Reading a minibinder's interface with a LAGLIDADG homing endonuclease

The target is a protein containing a LAGLIDADG homing endonuclease domain. Its binding site spans several strands and their neighbouring loops, where arginines lie among tyrosines, histidines and a methionine.

Target sequence: MDDFKLGFLLGLLVGEGHFGGDGRQPQITLRMHARHRRLFEWLTQNVPGSRLYGPYTHGGRNYYQWMLRGESLRKILPLLDALPIAEISPVTYARYEKMKADYGLSSERKTKKPENISKETPKTHSAPPAEDDNPAPNRPNLR

Starting minibinder, 63 residues: QPPRRYRVQYFPDDDDDGEYGMLIPEEDAPGDEYYHMDDLPPGYEYVQDPNDPNVYYVVPIAQ

In silico complex, binder last:
């Protein structure tokens, strides 16, 4: 994915993007009026593995919904991580990082650590496992 | 054949501070359909999985 396509996608995500998931896997979604059909066709052609659904009529609104999840989402994460999202939109950055954290995808800077020390793992407290027992997906209160 | 499993996801409503819920298949498959929870096709209802509160099935309404 070239720099133009990636920057264009980021601009759409800042304005219209939803970062979430279904409790088992993360998902990025765009929802826009059905008049933007060509934009969504372009997205499906240029963001590998993305899917377009609709058009829907709901609440008097006519829209498409574009989604990216699964392996295709995982392939784009390193590209998004390299973008200055926090400088461009702290709100979008917080949502993006929360999605990653909720599904165990946060990157960490590595430092070579002295290895040893078994750890004991006495307590479980639940970070969300990848199991179906995740809590209901939280929704950010968004506009 | 196991029934089609949907998971609920909520999205912001553009016109107010509320949300709308959608039932989205757990796995992608050809011919996937997504449903708004408040706008299922006529003659259909959703039923929650008894063991997983995030899972639903879309089934015909009993006659």

Every structure and outcome here is computed, and none is measured in an experiment.

At the start, binder Arg7 and Gln9 lie against target Asp22, while binder Glu26, Glu27 and Asp28 form salt bridges with target arginines. Binder Ile24 and Tyr34 rest on target Met67, and binder His36 and Asp38 meet target His58. Each mutant is made from the working design, the best binder so far, and compared with it.

How does Val8→Tyr change affinity for the target?

Result: Predicted affinity is about the same, so Val8 stays. In the binder's first strand, valine only grazes target Pro137, and tyrosine finds no lasting partner. The binder shifts, bringing its Glu26 against target Arg24 but parting its Tyr20 from target Arg31 and its Gln9 from target Gly21. These changes may roughly cancel.

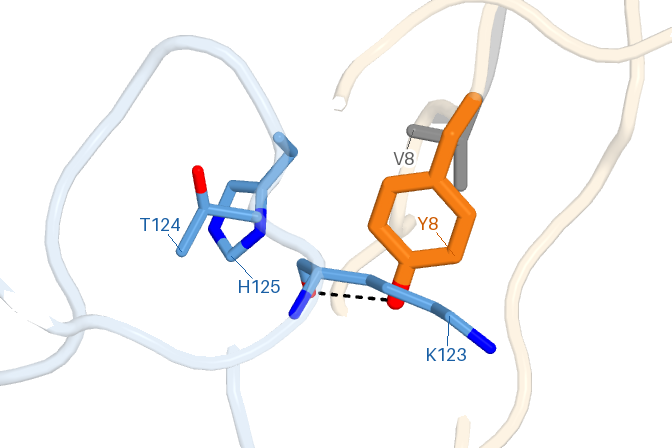
Val8→Tyr near target Lys123, Thr124 and His125, with the old side chain gray, the new one orange and target residues blue. These views use one predicted model apiece and draw its polar contacts as dashes; the text follows the consensus of the predictions, so the two can differ.

Following Glu19→Arg, how does the binder compare with the working design?

Result: It is predicted to bind better and becomes the working design. In this binder loop, glutamate brushes target Arg139, whereas arginine brushes target Asp133 and Asn134. As the pose adjusts, binder Asp13 gains a salt bridge to target Arg31, which binder Tyr20 releases, and binder Met22 settles against target Gln65. The benefit may come from this rearrangement more than from arginine's own faint contacts.

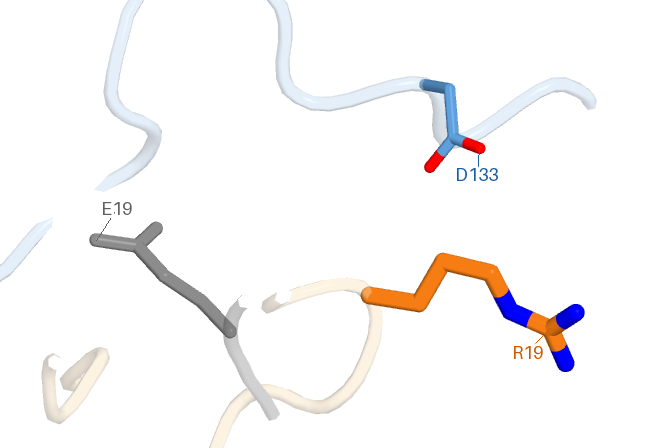
Glu19→Arg with target Asp133.

Is binding diminished in the Val55→Ala mutant?

Result: Yes, modelled binding is diminished, and Val55 is kept. Neither side chain, in the binder's fourth strand, holds a contact with the target, so contacts do not explain the loss. Alanine favors strands less than valine does and may support the fold less well.

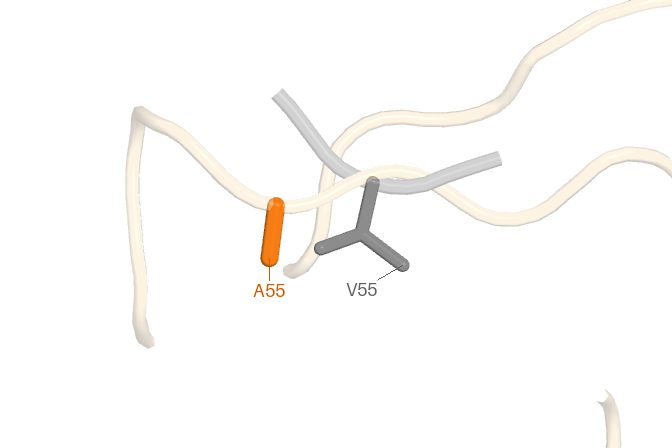
Val55→Ala, with no target residue close enough to draw.

Is the Tyr10→Thr mutant a weaker or stronger partner for the target?

Result: Much weaker, the prediction says. Tyr10, in the loop after the binder's first strand, lightly touches target Ser126 and Asn134, while threonine keeps no regular contact. The binder moves, and its Met22 leaves target Tyr56 and Gln65. The ring may help position the binder for contacts elsewhere.

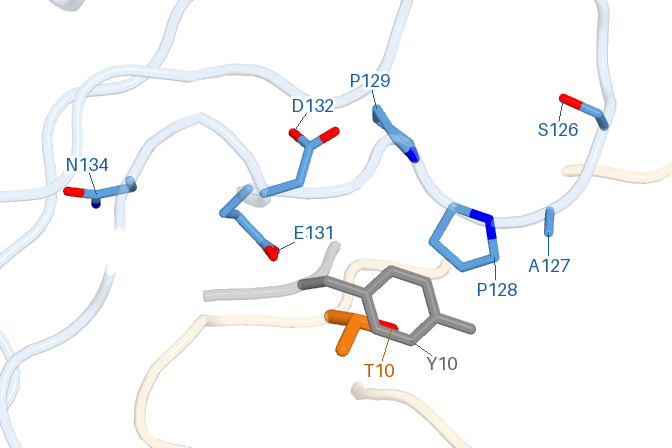
Tyr10→Thr with target residues including Ser126, Pro128 and Asn134.

Does Glu45→Thr reduce binding to the target?

Result: No, computed binding holds, and without a gain Glu45 stays. This glutamate in the binder's third strand only skims target Pro140. Threonine gives up that touch and the pose shifts, apparently at little cost.

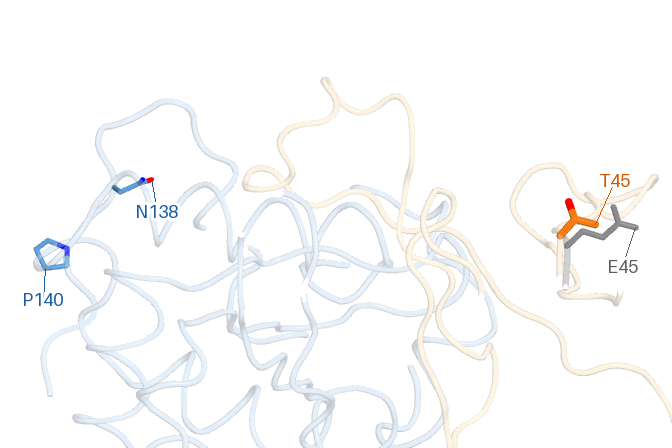
Glu45→Thr with target Asn138 and Pro140.

Is the Tyr10→Arg mutant better, worse or the same as the working design?

Result: Far worse, as modelled. Tyrosine's light contacts with target Ser126 and Asn134 give way to a complex too uncertain to read. A flexible, charged side chain may be unable to support this binder loop as the aromatic ring does.

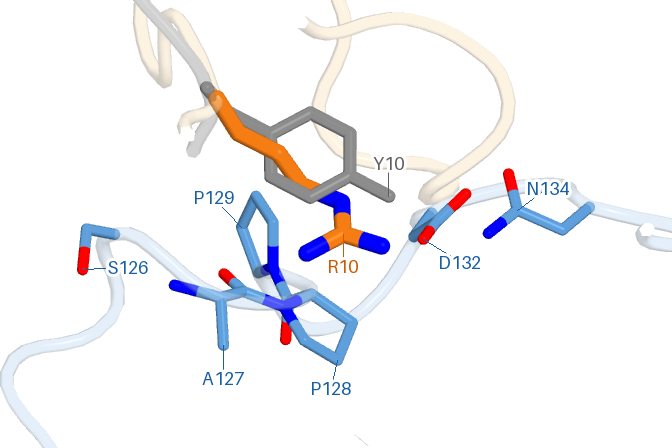
Tyr10→Arg with target residues including Ser126, Asp132 and Asn134.

What does Arg7→Glu do to affinity?

Result: It sharply lowers predicted affinity. From the binder's first strand, Arg7 hydrogen bonds to the backbone of target Asp22 and lies against both Asp22 and Arg24, despite sharing the latter's charge. The mutant cannot be placed reliably. Glutamate removes the like-charge pairing, but it cannot donate that hydrogen bond and may repel Asp22.

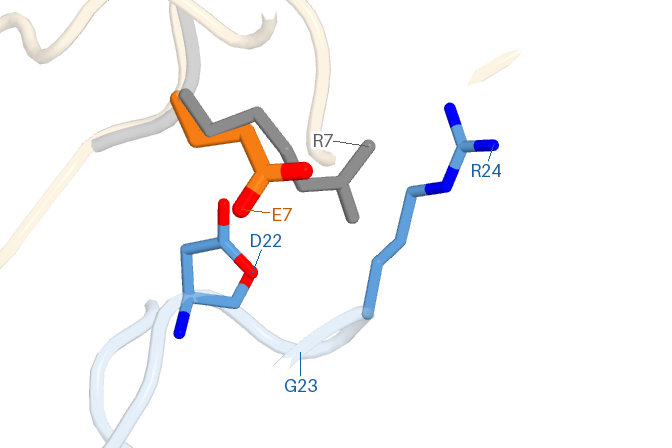
Arg7→Glu with target Asp22, Gly23 and Arg24.

After Tyr10→Pro, how does binding compare with that of the working design?

Result: It is expected to be far worse. The binder adopts a different pose, with proline grazing target Arg31 where tyrosine had grazed target Ser126 and Asn134. Proline removes the aromatic ring and restricts the backbone, either of which could reshape the loop.

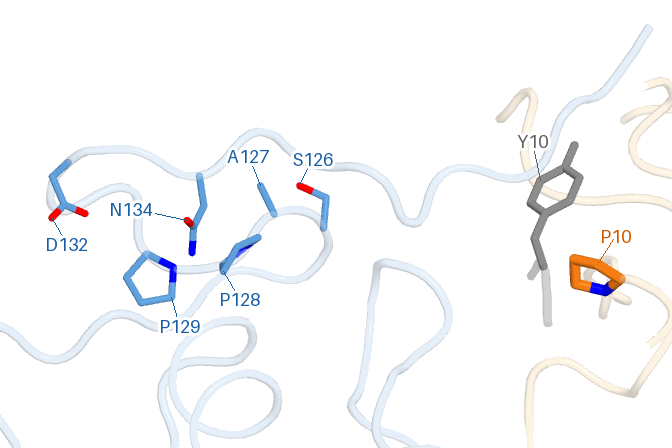
Tyr10→Pro with target residues including Ser126, Pro129 and Asn134.

Does the Asp28→Asn mutant show diminished binding?

Result: Yes, greatly diminished in the prediction. Asp28, in a binder loop, rests against target Arg51 and forms a salt bridge with target Arg69. With asparagine, no dependable pose emerges. Since the two side chains are nearly the same size, the negative charge is probably what matters.

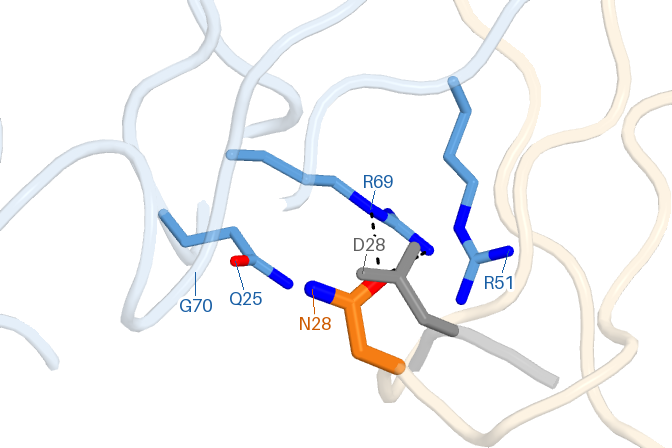
Asp28→Asn with target Gln25, Arg51, Arg69 and Gly70.

Does Glu26→Lys make a weaker or stronger partner?

Result: A far weaker one, by computation. In the same binder loop, Glu26 lies along target Arg24 and forms a salt bridge with it. The mutant's placement is uncertain, but lysine would plausibly turn that attraction into repulsion.

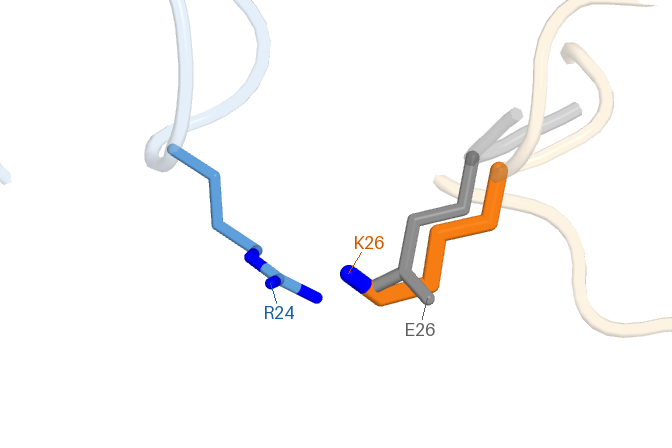
Glu26→Lys with target Arg24.

Does Asp13→Leu reduce binding?

Result: Yes, it reduces predicted binding. The binder's loop residue Asp13 sits against target Arg31 in a salt bridge, whereas leucine merely brushes target Arg61. Binder Met22 also slips off target Gln65. A hydrophobic side chain seems a poor substitute for an acid beside these arginines.

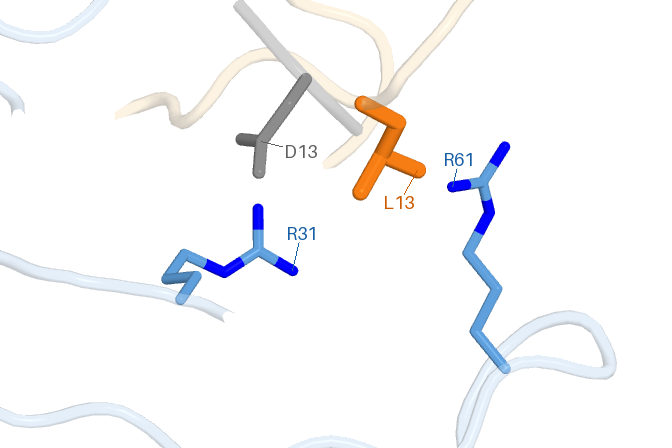
Asp13→Leu with target Arg31 and Arg61.

Would you call the Arg7→Met mutant better, worse or the same for binding?

Result: Far worse, according to the model. Arginine's contacts with target Asp22 and Arg24 give way to no trustworthy arrangement. Methionine is long and uncharged, yet it fails as glutamate does, suggesting that the position needs arginine's hydrogen bonding or positive charge.

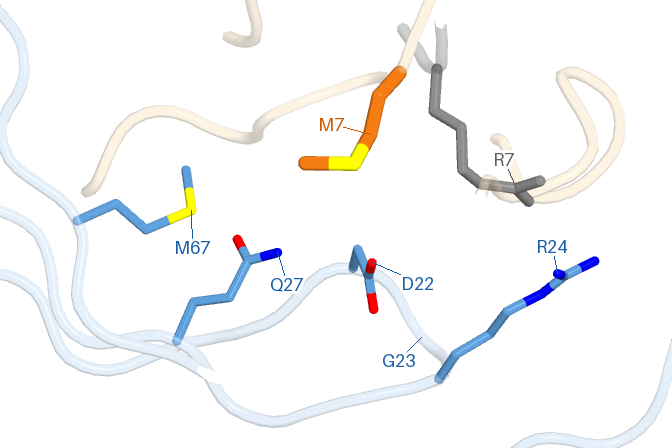
Arg7→Met with target residues including Asp22, Arg24 and Gln27.

How does Tyr44→Arg affect affinity?

Result: It leaves computed affinity about unchanged, and Tyr44 remains. Neither residue, in the binder's third strand, engages the target steadily, which may be why so different a side chain is tolerated despite a shift in pose.

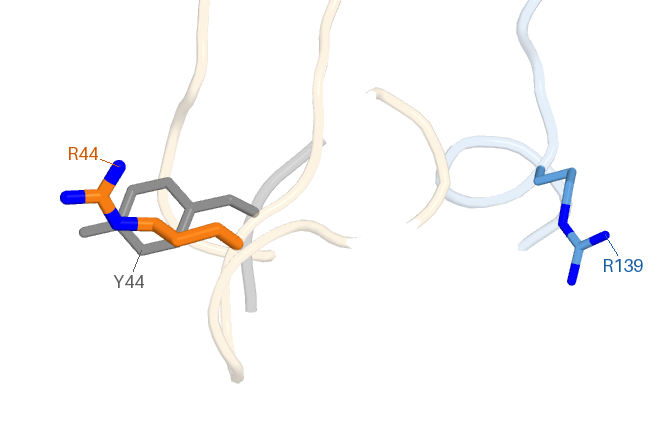
Tyr44→Arg with target Arg139.

Following Arg19→Leu, how does the binder measure up to the working design?

Result: It is predicted to bind worse, so Arg19 stays. Leucine sits against target Pro140, replacing arginine's glancing contacts with target Asp133 and Asn134. Meanwhile, binder Asp13 and Asp14 lose their salt bridges to target Arg31, and binder Met22 leaves target Tyr56. Again, position 19 seems to act through contacts elsewhere.

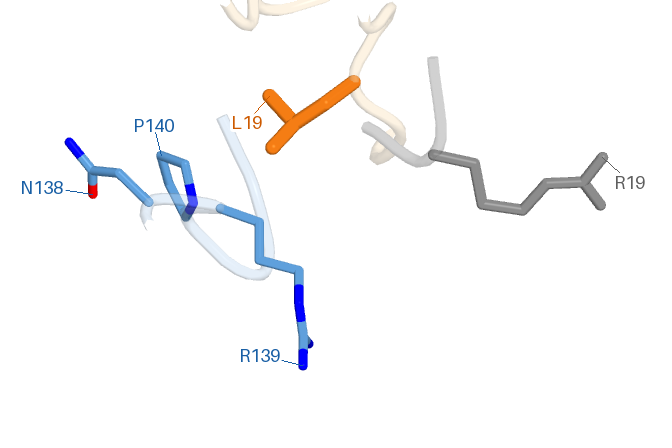
Arg19→Leu with target Asn138, Arg139 and Pro140.

Is binding diminished by Ile24→Tyr?

Result: Yes, modelled binding falls. In the binder's second strand, isoleucine rests on target Met67. Tyrosine keeps that partner, reaches target Tyr53 and Arg69, and hydrogen bonds to target Gln27, but the binder takes a different pose. The added contacts do not explain the loss; perhaps the larger ring forces a poorer overall fit.

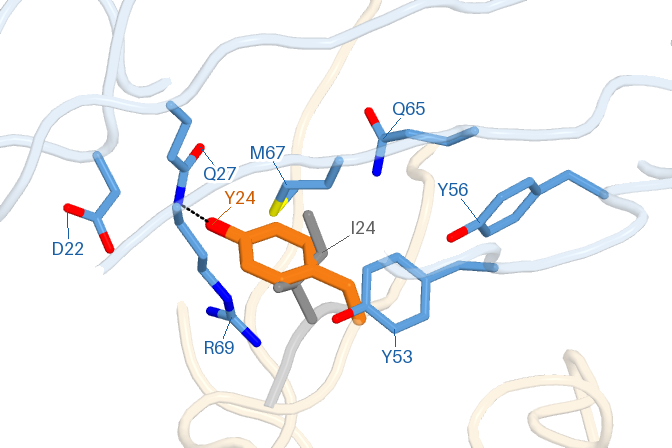
Ile24→Tyr with target residues including Gln27, Tyr53, Met67 and Arg69.

Is the Tyr34→Pro mutant a weaker or stronger partner?

Result: Much stronger in the prediction, and it becomes the working design. In this binder loop, tyrosine lies against target Tyr53 and Met67. Proline keeps Tyr53, gives up Met67 and gains a hydrogen bond from its backbone to target Tyr56. In the shifted pose, binder Glu33 also meets Tyr53. The compact, rigid ring may hold the loop in a shape that suits these tyrosines.

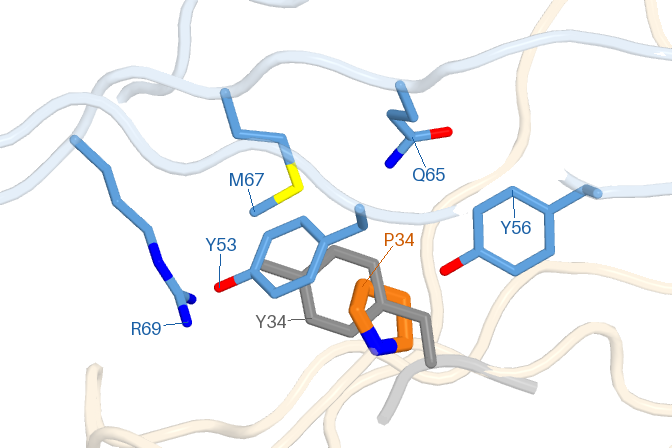
Tyr34→Pro with target residues including Tyr53, Tyr56 and Met67.

Does Val8→Tyr reduce binding now that Arg19 and Pro34 are present?

Result: Yes, predicted binding drops. Valine has no lasting target contact here, while tyrosine leans on target His125, and binder Met22 loses target Gln65. The new contact may draw the binder out of position. A mutation that is neutral in one design can be costly in another.

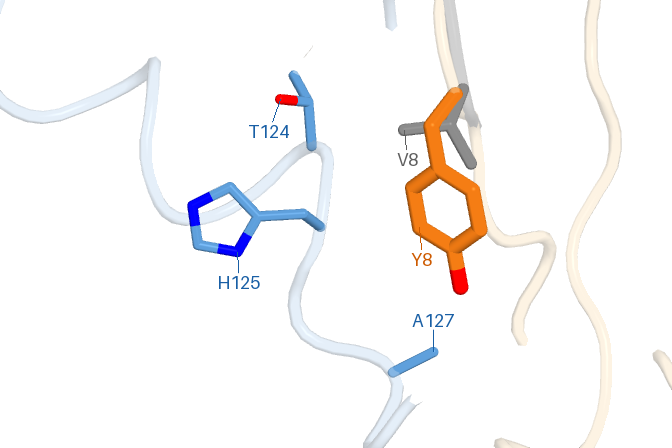
Val8→Tyr with target Thr124, His125 and Ala127.

Can you tell whether Tyr10→Lys is better, worse or the same as the working design?

Result: Worse, as computed, so Tyr10 stays. Tyrosine now rests against target Leu142. Lysine instead makes a backbone-to-backbone hydrogen bond with target Gly21, while binder Gln9 loses its packing against target Gly21 and Asp22, and binder Met22 leaves target Gln65. As with threonine, arginine and proline, losing the aromatic ring appears to unsettle the interface.

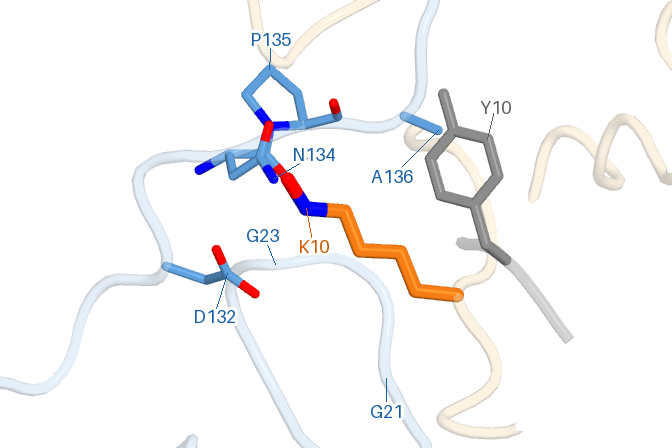
Tyr10→Lys with target residues including Gly21, Gly23 and Asn134.

The best design overall carries Glu19→Arg and Tyr34→Pro. It is predicted to bind far better than the starting design, with a confidently modelled interface.

Final sequence: QPPRRYRVQYFPDDDDDGRYGMLIPEEDAPGDEPYHMDDLPPGYEYVQDPNDPNVYYVVPIAQ

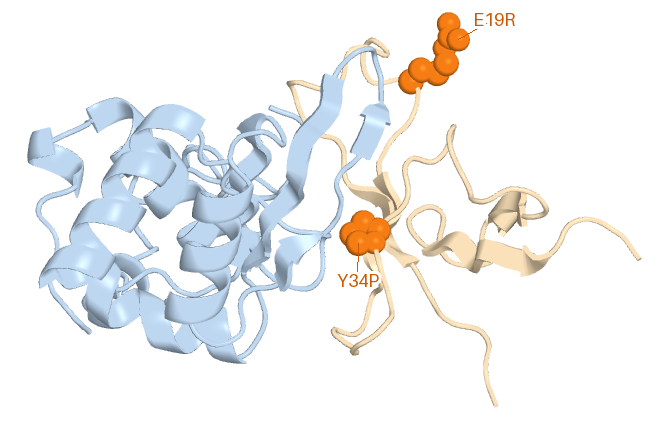
The final complex, with the target pale blue, the binder pale orange and the side chains that differ from the start as orange spheres.

What, then, does this target want from a binder? The predictions favor acids facing its arginines: binder Asp13 and Asp14 at target Arg31, binder Glu26 and Glu27 at target Arg24, and binder Asp28, whose salt bridge ends up with target Arg51. They also favor arginine at binder position 7, bonded to the backbone of target Asp22.

Against the target's strands, they favor the compact binder residues Ile24 on Met67 and Pro34 beside Tyr53 and Tyr56. Binder Met22 lies on target Tyr56 and Gln65, and binder His36 and Asp38 on target His58, though no mutation tests these three directly. Binder Tyr10, Arg19 and Val55 are preferred despite little or no direct contact, while positions 44 and 45 tolerate the changes tried.

The predictions argue against neutralizing or reversing the binder's interface charges, removing the aromatic ring at position 10, and adding bulk at positions 8 or 24, where new local contacts come with a poorer fit overall.